The starting design is a nanobody directed at the MATH domain of BTB and MATH domain-containing protein 15 from Caenorhabditis elegans. All structures and binding effects described here are computed, not measured.

Target sequence: EFVFHHTFKDVSQLEDGDFFKSPEEIHYNAEWFILVIRTKDQLEAYLHCDNEKDDNVAWTVDAEFSLKIASSSGSYAMKFQKGCFDGFGLGWNDFVSWDSLTEDFLYDNSFTIEACV

Starting nanobody: EVQLVESGGGLVQPGGSLRLSCAASGFSVRKFDMGWFRQAPGQEREFVALISAGQGRTDYSDSARGRFTISRDNAKNTVYLQMNSLKPEDTGVYFCAAIIGVDVDTGGRSDYWGQGTQVTVSS

Modelled complex:
């Protein structure tokens, strides 16, 4: 189990169809990062895992994971699921509505996503 | 800044060949499933070819299999579509896309798209 987070800045610059990517972090000998995309009225959020050890060896990572967004006041929204990571980002295409993001979770044109695996 | 820029389209005669390029910036093409899709006028966008993250396993639509080859050059951060034996029905705008996520509850995919490059196969 591990936890990491990233604060995405300059959120007003994120246009429909664009995404932000967090820096990679190494946990359990794999690279992990958080990716968010704005699509229409939603912020989508995904956790990516890259566990490649050798070029020709297939890999999977089965894990329970959560993605959480928290306000400065301490309220939060979180989604949790089992996932099988094999090169795809896994998450939710309806993680938080754009209205909720701007009303409840933005501070200083930024928001923070936390991933727990 | 994330970008996907397609190039290499043009006018070609039936039976001819074209090589499309999709240059990525802001992320590594090795880390995402990358694909080519096409759209003819008045039609919905349709799948052509996919190359998987990491290992680079490939998949093709029935219409592309045997004629088109998707490939990836990680050093140039570029994905290619080699199109051979082109037919008039291959005419359309070809889009490069990165598959950036899968919804764990629904299985729905989320994609990031380039602007497209026109391919015209004229008899």
């Amino acid at each position: 189990e591990f936890v990491f987070h990233h604060t995405f800045k300059d959120v007003s610059q994120l246009e429909d169809g664009d995404f932000f990517k967090s820096p990679e972090e190494i946990h359990y000998n794999a690279e992990w990062f958080i990716l968010v995309i704005r699509t229409k009225d939603q912020l989508e959020a995904y956790l990516h895992c890259d566990n490649e050890k050798d070029d020709n060896v297939a890999w999977t990572v089965d894990a329970e994971f959560s993605l959480k967004i928290a306000s400065s006041s301490g309220s939060y929204a979180m989604k949790f699921q089992k996932g099988c990571f094999d090169g795809f980002g896994l998450g939710w295409n309806d993680f938080v509505s754009w209205d909720s993001l701007t009303e409840d979770f933005l501070y200083d044109n930024s928001f923070t996503i936390e991933a727990c695996v | 800044e994330v970008q996907l820029v397609e190039s290499g389209g043009g006018l070609v005669q039936p039976g001819g060949s074209l090589r499309l390029s999709c240059a990525a910036s802001g992320f590594s093409v090795r880390k995402f499933d990358m694909g080519w899709f096409r759209q003819a006028p008045g039609q919905e966008r349709e799948f052509v070819a996919l190359i998987s993250a990491g290992q680079g396993r490939t998949d093709y639509s029935d219409s592309a299999r045997g004629r088109f080859t998707i490939s990836r050059d990680n050093a140039k951060n570029t994905v290619y579509l080699q199109m051979n034996s082109l037919k008039p029905e291959d005419t359309g705008v070809y889009f490069c896309a990165a598959i950036i996520g899968v919804d764990v509850d629904t299985g729905g995919r989320s994609d990031y798209w380039g602007q497209g490059t026109q391919v015209t196969v004229s008899s």

Residues are numbered sequentially along each chain, not by an antibody scheme. All three binding loops meet the target. In CDR1, R30 and K31 pair with acidic target residues, while F32 rests on target F33, L35 and H48. CDR2 touches target loops at A58 and G87. In CDR3, I100 lies against target F19, L35 and I37, and the backbones of V102 and V104 hydrogen-bond to the target loop containing G89 and G91.

## Mutant 1: Q55A

When Q55A is introduced in CDR2, the predicted complex is about as tight as the starting one. Glutamine rests against target A58, whereas alanine makes no lasting contact, so that packing seems to be worth little. The starting design stays.

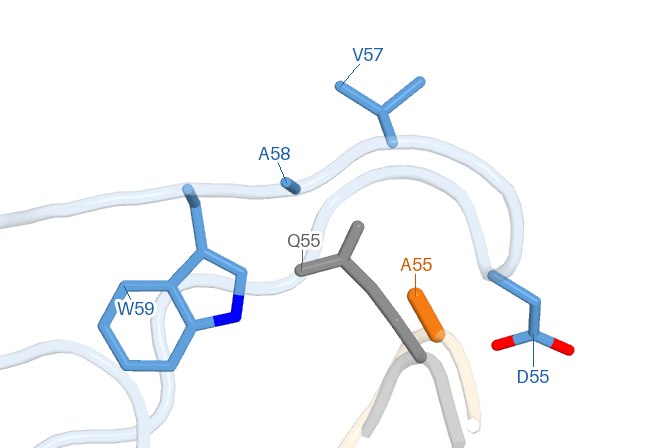
Q55A near target D55, V57, A58 and W59, with the old side chain gray, the new one orange and target residues blue. Here and below, any dashes link polar atoms that lie close in one sampled model; the text counts only contacts that most of the models share.

## Mutant 2: Q55N

The predicted affinity of Q55N, set against the starting design, comes out about even. The shorter amide touches target N56 instead of A58, apparently trading one modest loop contact for another. Glutamine is retained.

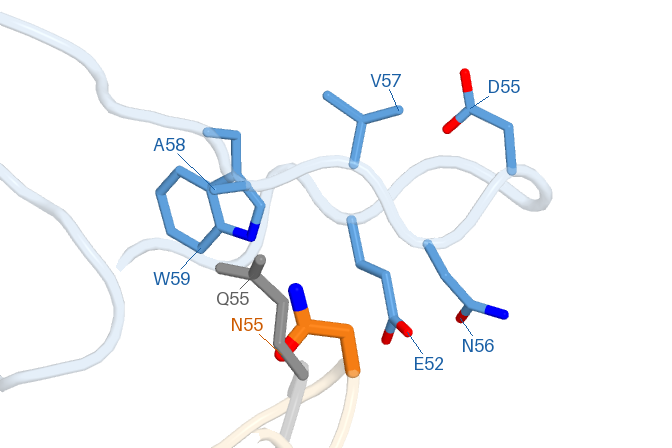
Q55N beside target D55, N56, V57 and A58.

## Mutant 3: I100Y

In CDR3, I100Y is computed to be an affinity-reducing change. Tyrosine keeps isoleucine's contacts with target F19, L35, I37 and H48, and adds packing against Y46 and a hydrogen bond to E44. Binder Y112, however, loses touch with target G17. The large ring may fit this hydrophobic patch less comfortably despite its extra contacts, and it is not kept.

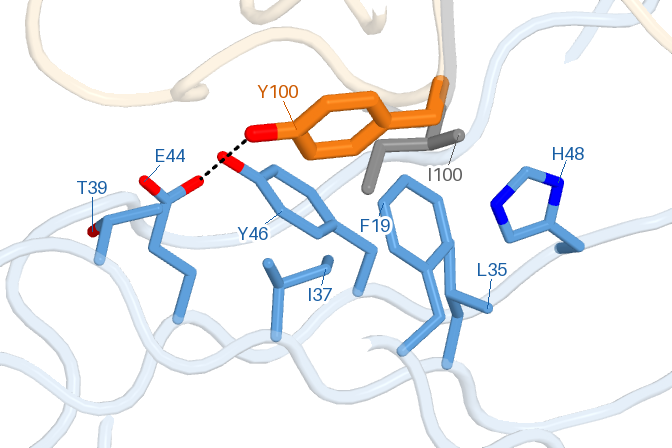
I100Y among target F19, L35, I37, E44, Y46 and H48.

## Mutant 4: F32Y/D103L

With F32Y/D103L, predicted binding appears greatly diminished. Originally, F32 in CDR1 contacts target F33, L35 and H48, while D103 in CDR3 lies against target W92 and N93 and hydrogen-bonds to the N93 backbone. The mutant cannot be placed reliably, so its contacts are unknown. An added hydroxyl at 32 or a lost polar group at 103 could each be responsible, and both substitutions are dropped.

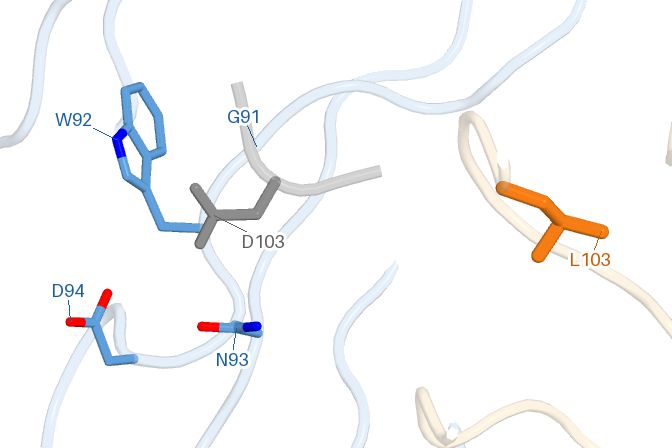
D103L, laid onto the earlier design's pose, near target G91, W92, N93 and D94.

## Mutant 5: I100L

I100L is expected to leave the nanobody better able to bind. Like isoleucine, leucine contacts target F19, L35 and I37, and its backbone hydrogen-bonds to H48. Moving the side-chain branch one carbon outward may improve the fit, though the unchanged partners cannot confirm that. Nearby, binder S110 switches from packing against target Y46 to hydrogen-bonding with it, and binder Y112 leaves target G17. I100L is carried forward.

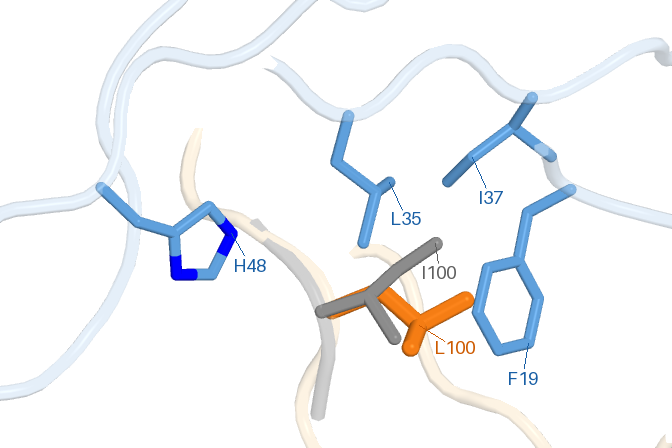
I100L against target F19, L35, I37 and H48.

## Mutant 6: F32N

The sequence containing F32N is predicted to bind more loosely than the best design so far. Phenylalanine covers target F33, L35 and H48, while the small, polar asparagine finds no stable partner. Binder F27 also loses contact with target F19. This surface probably needs a sizeable nonpolar group, and F32 stays.

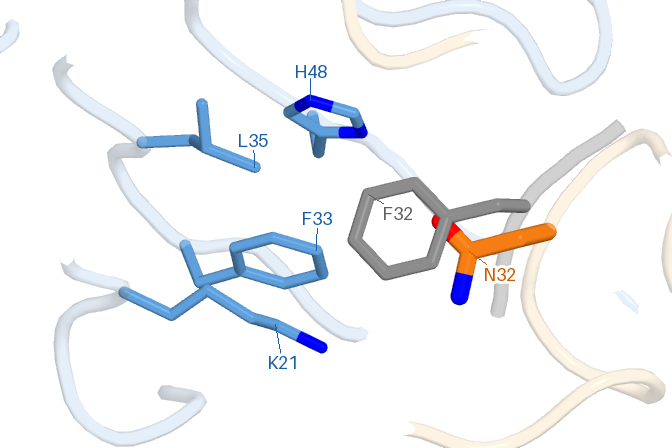
F32N facing target K21, F33, L35 and H48.

## Mutant 7: Q55Y

When Q55Y is introduced, the modelled complex is essentially no tighter or weaker. In the I100L design, glutamine hydrogen-bonds to the backbone of target V57, and tyrosine instead leans on target D55 and N56. At this stage the position seems to tolerate very different side chains. The substitution is not adopted.

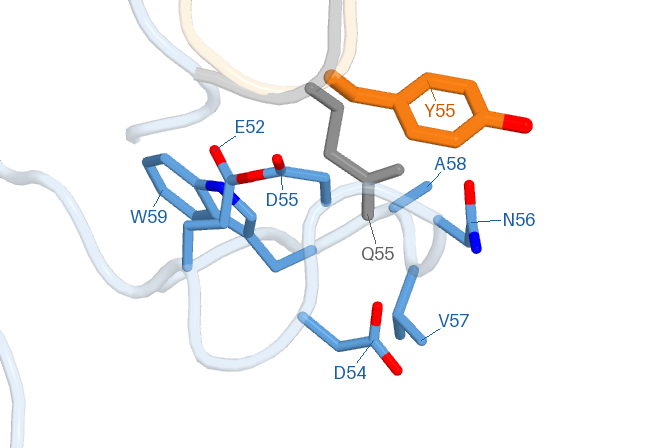
Q55Y alongside target D55, N56, V57 and W59.

## Mutant 8: G101L

The predicted affinity of G101L comes out far behind the best design so far. This CDR3 glycine only grazes target Y46 and G89, and the leucine mutant yields no trustworthy binding arrangement. Glycine may matter because there is no room for a side chain, or because the loop needs backbone angles that other residues resist. G101 stays.

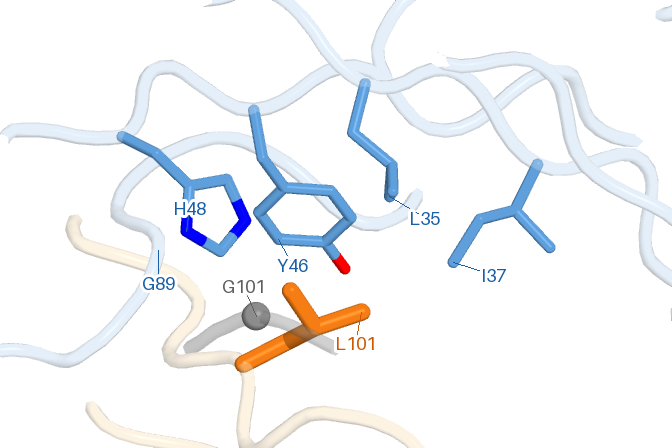
G101L near target L35, I37, Y46, H48 and G89.

## Mutant 9: S110N

S110N, in CDR3, is an affinity-reducing change in the prediction. Serine hydrogen-bonds to target E44 and Y46. Asparagine still bonds to E44 and presses against it and target I37, but loses the bond to Y46. A compact hydroxyl seems better sized to link these polar groups, so serine remains.

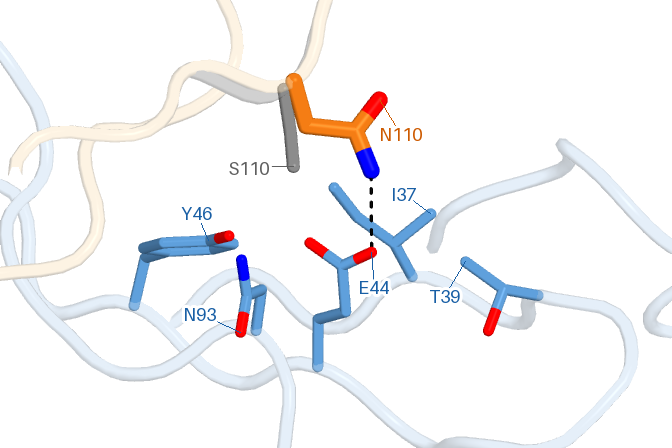
S110N with target I37, E44 and Y46.

## Mutant 10: G56N

In the presence of G56N, modelled binding appears enhanced. The CDR2 glycine has no consistent contact. Asparagine lies against target D55, forms a backbone-to-backbone hydrogen bond with it, and also bonds to the target's own N56. Binder R30 gains hydrogen bonds to the backbone of target E52 and K53, although binder F27 leaves target F19. A firmer hold on this polar loop probably explains the gain, and G56N joins I100L.

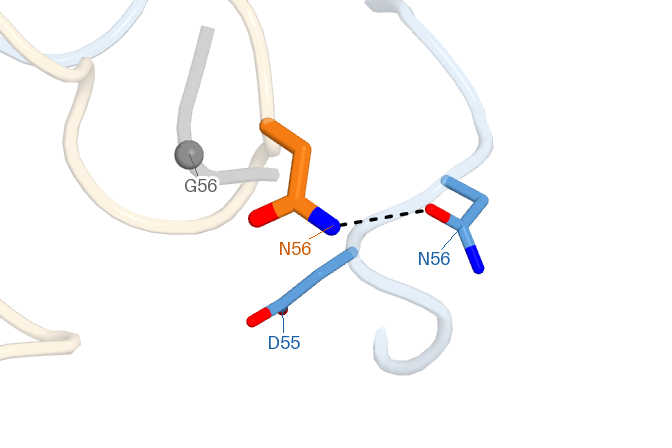
Binder G56N next to target D55 and N56.

## Mutant 11: D33A/S52R

D33A/S52R is predicted to leave the nanobody better able to bind. In CDR1, alanine keeps contact with target F88 but gives up aspartate's hydrogen bond to that residue's backbone and its contact with G87. In CDR2, serine scarcely reaches target D86, whereas arginine forms a salt bridge with it, bonds to its backbone and lies against F88.

Binder R57 loses its own salt bridge to target D86, but binder L50 and I99 now meet target F88, and binder A53 pairs its backbone with target G87. Removing an acid and adding a base plausibly suits this acidic loop, though neither substitution can be credited alone. Both are carried forward.

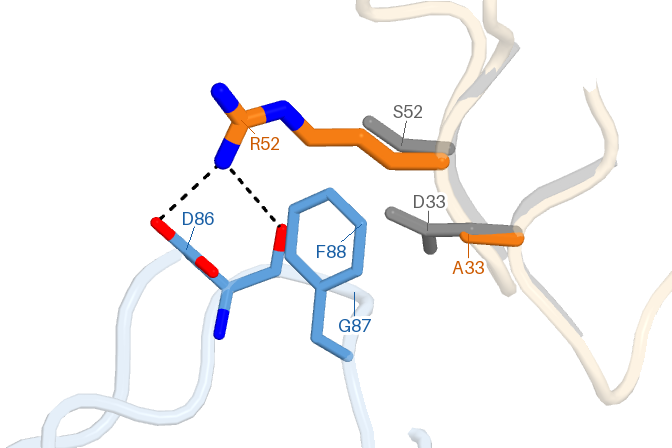
D33A/S52R around target D86, G87 and F88.

## Mutant 12: L100V/G101N

The sequence containing L100V/G101N is computed to bind far more loosely. Valine touches target F88 in place of leucine's partners F19, L35 and I37, and lacks the backbone bond to H48. Asparagine presses on target Y46 and G89, which glycine only skims, and bonds to H48. A side chain at 101 may displace its neighbour, but the shorter valine could also contribute. Neither is kept.

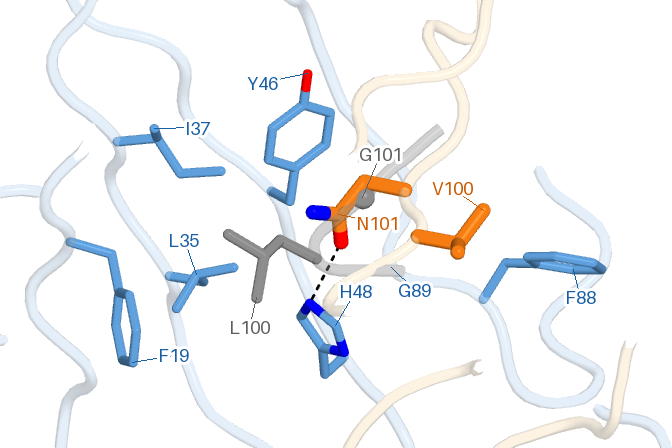
L100V/G101N among target F19, L35, I37, Y46, H48, F88 and G89.

## Mutant 13: I99T

When I99T is introduced in CDR3, the predicted tightness of the complex hardly changes. Both isoleucine and threonine touch target F88, suggesting that a smaller, more polar branched residue can supply this contact. I99 is retained.

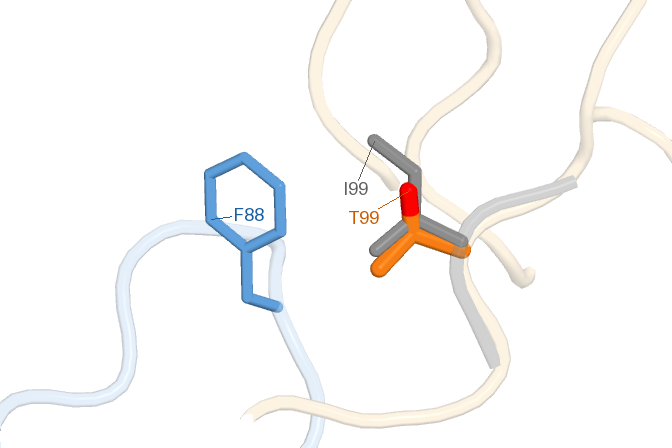
I99T beside target F88.

## Mutant 14: K31W/Y112I

The computed affinity of K31W/Y112I comes out roughly level with the best design so far. Tryptophan gives up lysine's salt bridges to target E24, E31 and D50, keeps contact with F33 and adds K21. In CDR3, isoleucine loses tyrosine's contact with target F19, which binder F32 now reaches. New packing may offset the losses, but the separate effects are unknown. The pair is not adopted.

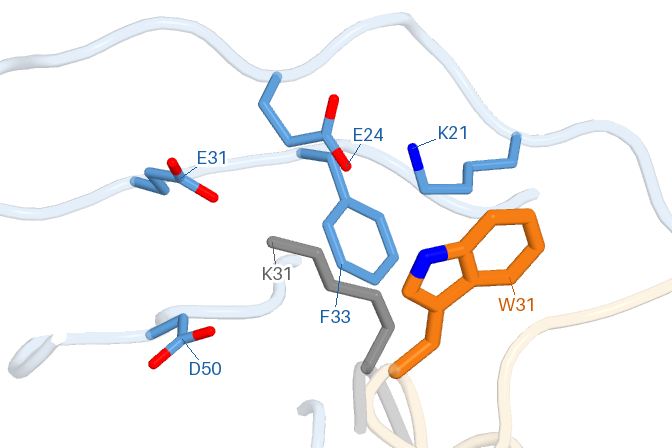
K31W near target K21, E24, E31, F33 and D50.

## Mutant 15: Q55L

Q55L is predicted to be an affinity-reducing change. In the best design so far, glutamine rests on target W59 and hydrogen-bonds to the backbones of W59 and D86. Leucine preserves only the packing, and binder R30 loses contacts with target E52, K53 and D55. The earlier tolerance at position 55 probably ends because glutamine has acquired new polar partners as its surroundings have changed. Q55 stays.

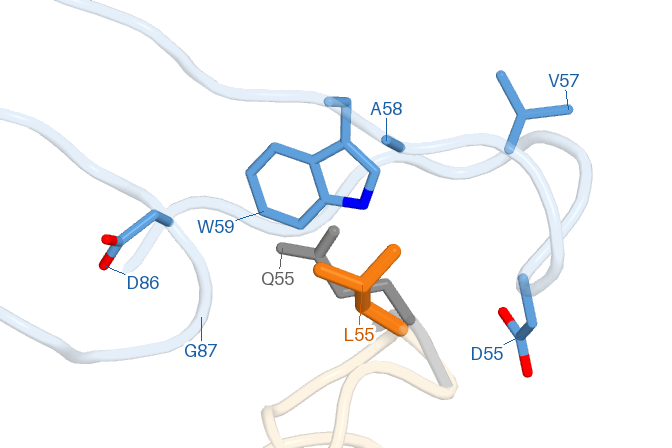
Q55L with target A58, W59, D86 and G87.

## Mutant 16: Q55W/V104T

With Q55W/V104T, computed binding appears diminished. Tryptophan contacts target A58, W59 and D86, keeping the hydrogen bond to the D86 backbone but not to W59. In CDR3, valine nestles against target F65, Q81 and W92 and pairs its backbone with G91, while threonine only hydrogen-bonds to Q81. A hydroxyl may suit that largely aromatic site poorly, but either substitution could cause the decline. Both are dropped.

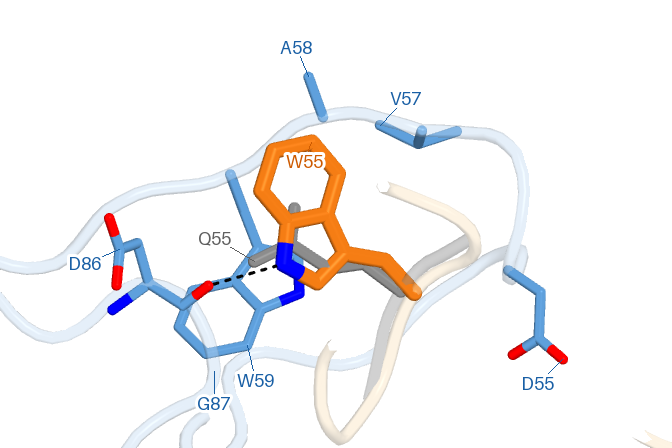
Q55W near target A58, W59 and D86.

## Mutant 17: A53Y/V102F

A53Y/V102F is expected to leave the nanobody much less able to bind. In CDR2, tyrosine reaches target H48, C49 and D50 but loses alanine's backbone pairing with G87. In CDR3, phenylalanine retains valine's contacts with target F88, G89 and G91. Binder R30 loses its hold on target E52, K53 and D55. The added bulk may disturb a close fit, though neither ring is tested alone, and neither is kept.

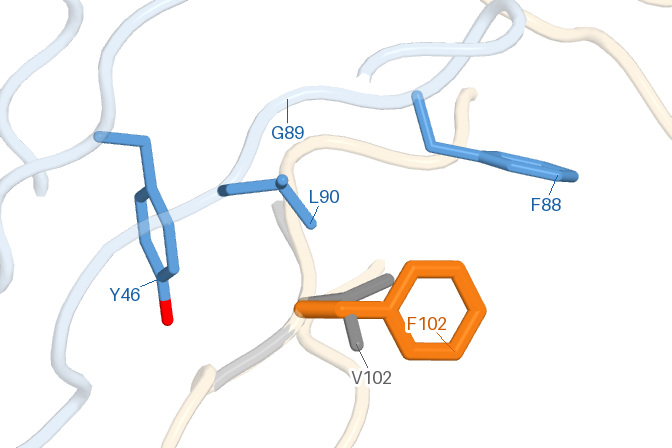
V102F beside target Y46, F88, G89 and L90.

## Mutant 18: G101V

The sequence containing G101V is predicted to bind much more loosely. Valine bears on target Y46 and G89, where glycine makes only glancing contact. Binder L100 then loses target F19, and binder I99 loses target F88. Again, a side chain at 101 seems to push its neighbours out of place, and glycine is retained.

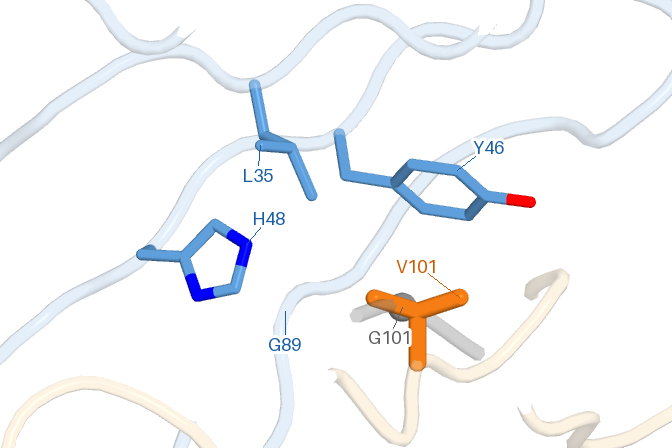
G101V among target L35, Y46, H48 and G89.

## The final design and what the target favors

The best design overall is mutant 11, which carries D33A/S52R/G56N/I100L. It is predicted to bind far better than the start, and its interface is modelled with confidence.

Final sequence: EVQLVESGGGLVQPGGSLRLSCAASGFSVRKFAMGWFRQAPGQEREFVALIRAGQNRTDYSDSARGRFTISRDNAKNTVYLQMNSLKPEDTGVYFCAAILGVDVDTGGRSDYWGQGTQVTVSS

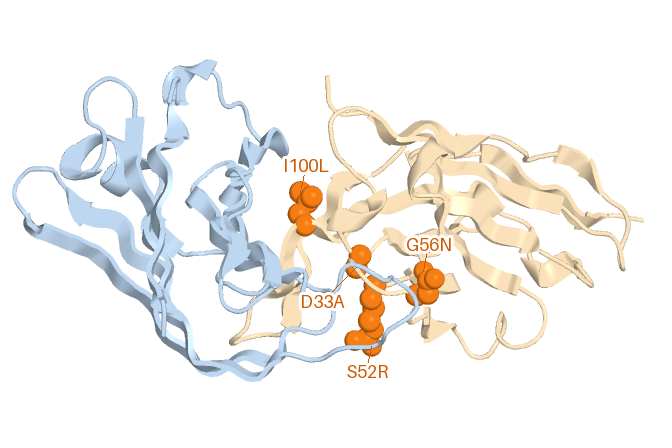
The whole final complex, with the target pale blue, the binder pale orange and side chains that differ from the start as orange spheres.

The predictions favor closely fitted nonpolar side chains on the target's strands: phenylalanine at binder position 32, and leucine ahead of isoleucine or tyrosine at 100. Alongside these, they favor glycine at 101 and a small hydroxyl at 110 to link target E44 and Y46. The valines at 102 and 104 supply packing and backbone pairing, although their replacements are tested only in combination.

Against the target's acidic loops, the predictions favor polar partners: asparagine at binder position 56, arginine at 52 together with alanine at 33, and, once those are present, glutamine at 55. Threonine at 99 and the K31W/Y112I pair are tolerated without predicted gain.

Above all, the predictions argue against a side chain at binder position 101. They also disfavor a small polar residue at 32, asparagine at 110, the F32Y/D103L pair, and aromatic rings at 53 and 102 together. On this target, extra contacts seem to help only when the existing packing and backbone hydrogen bonds largely survive.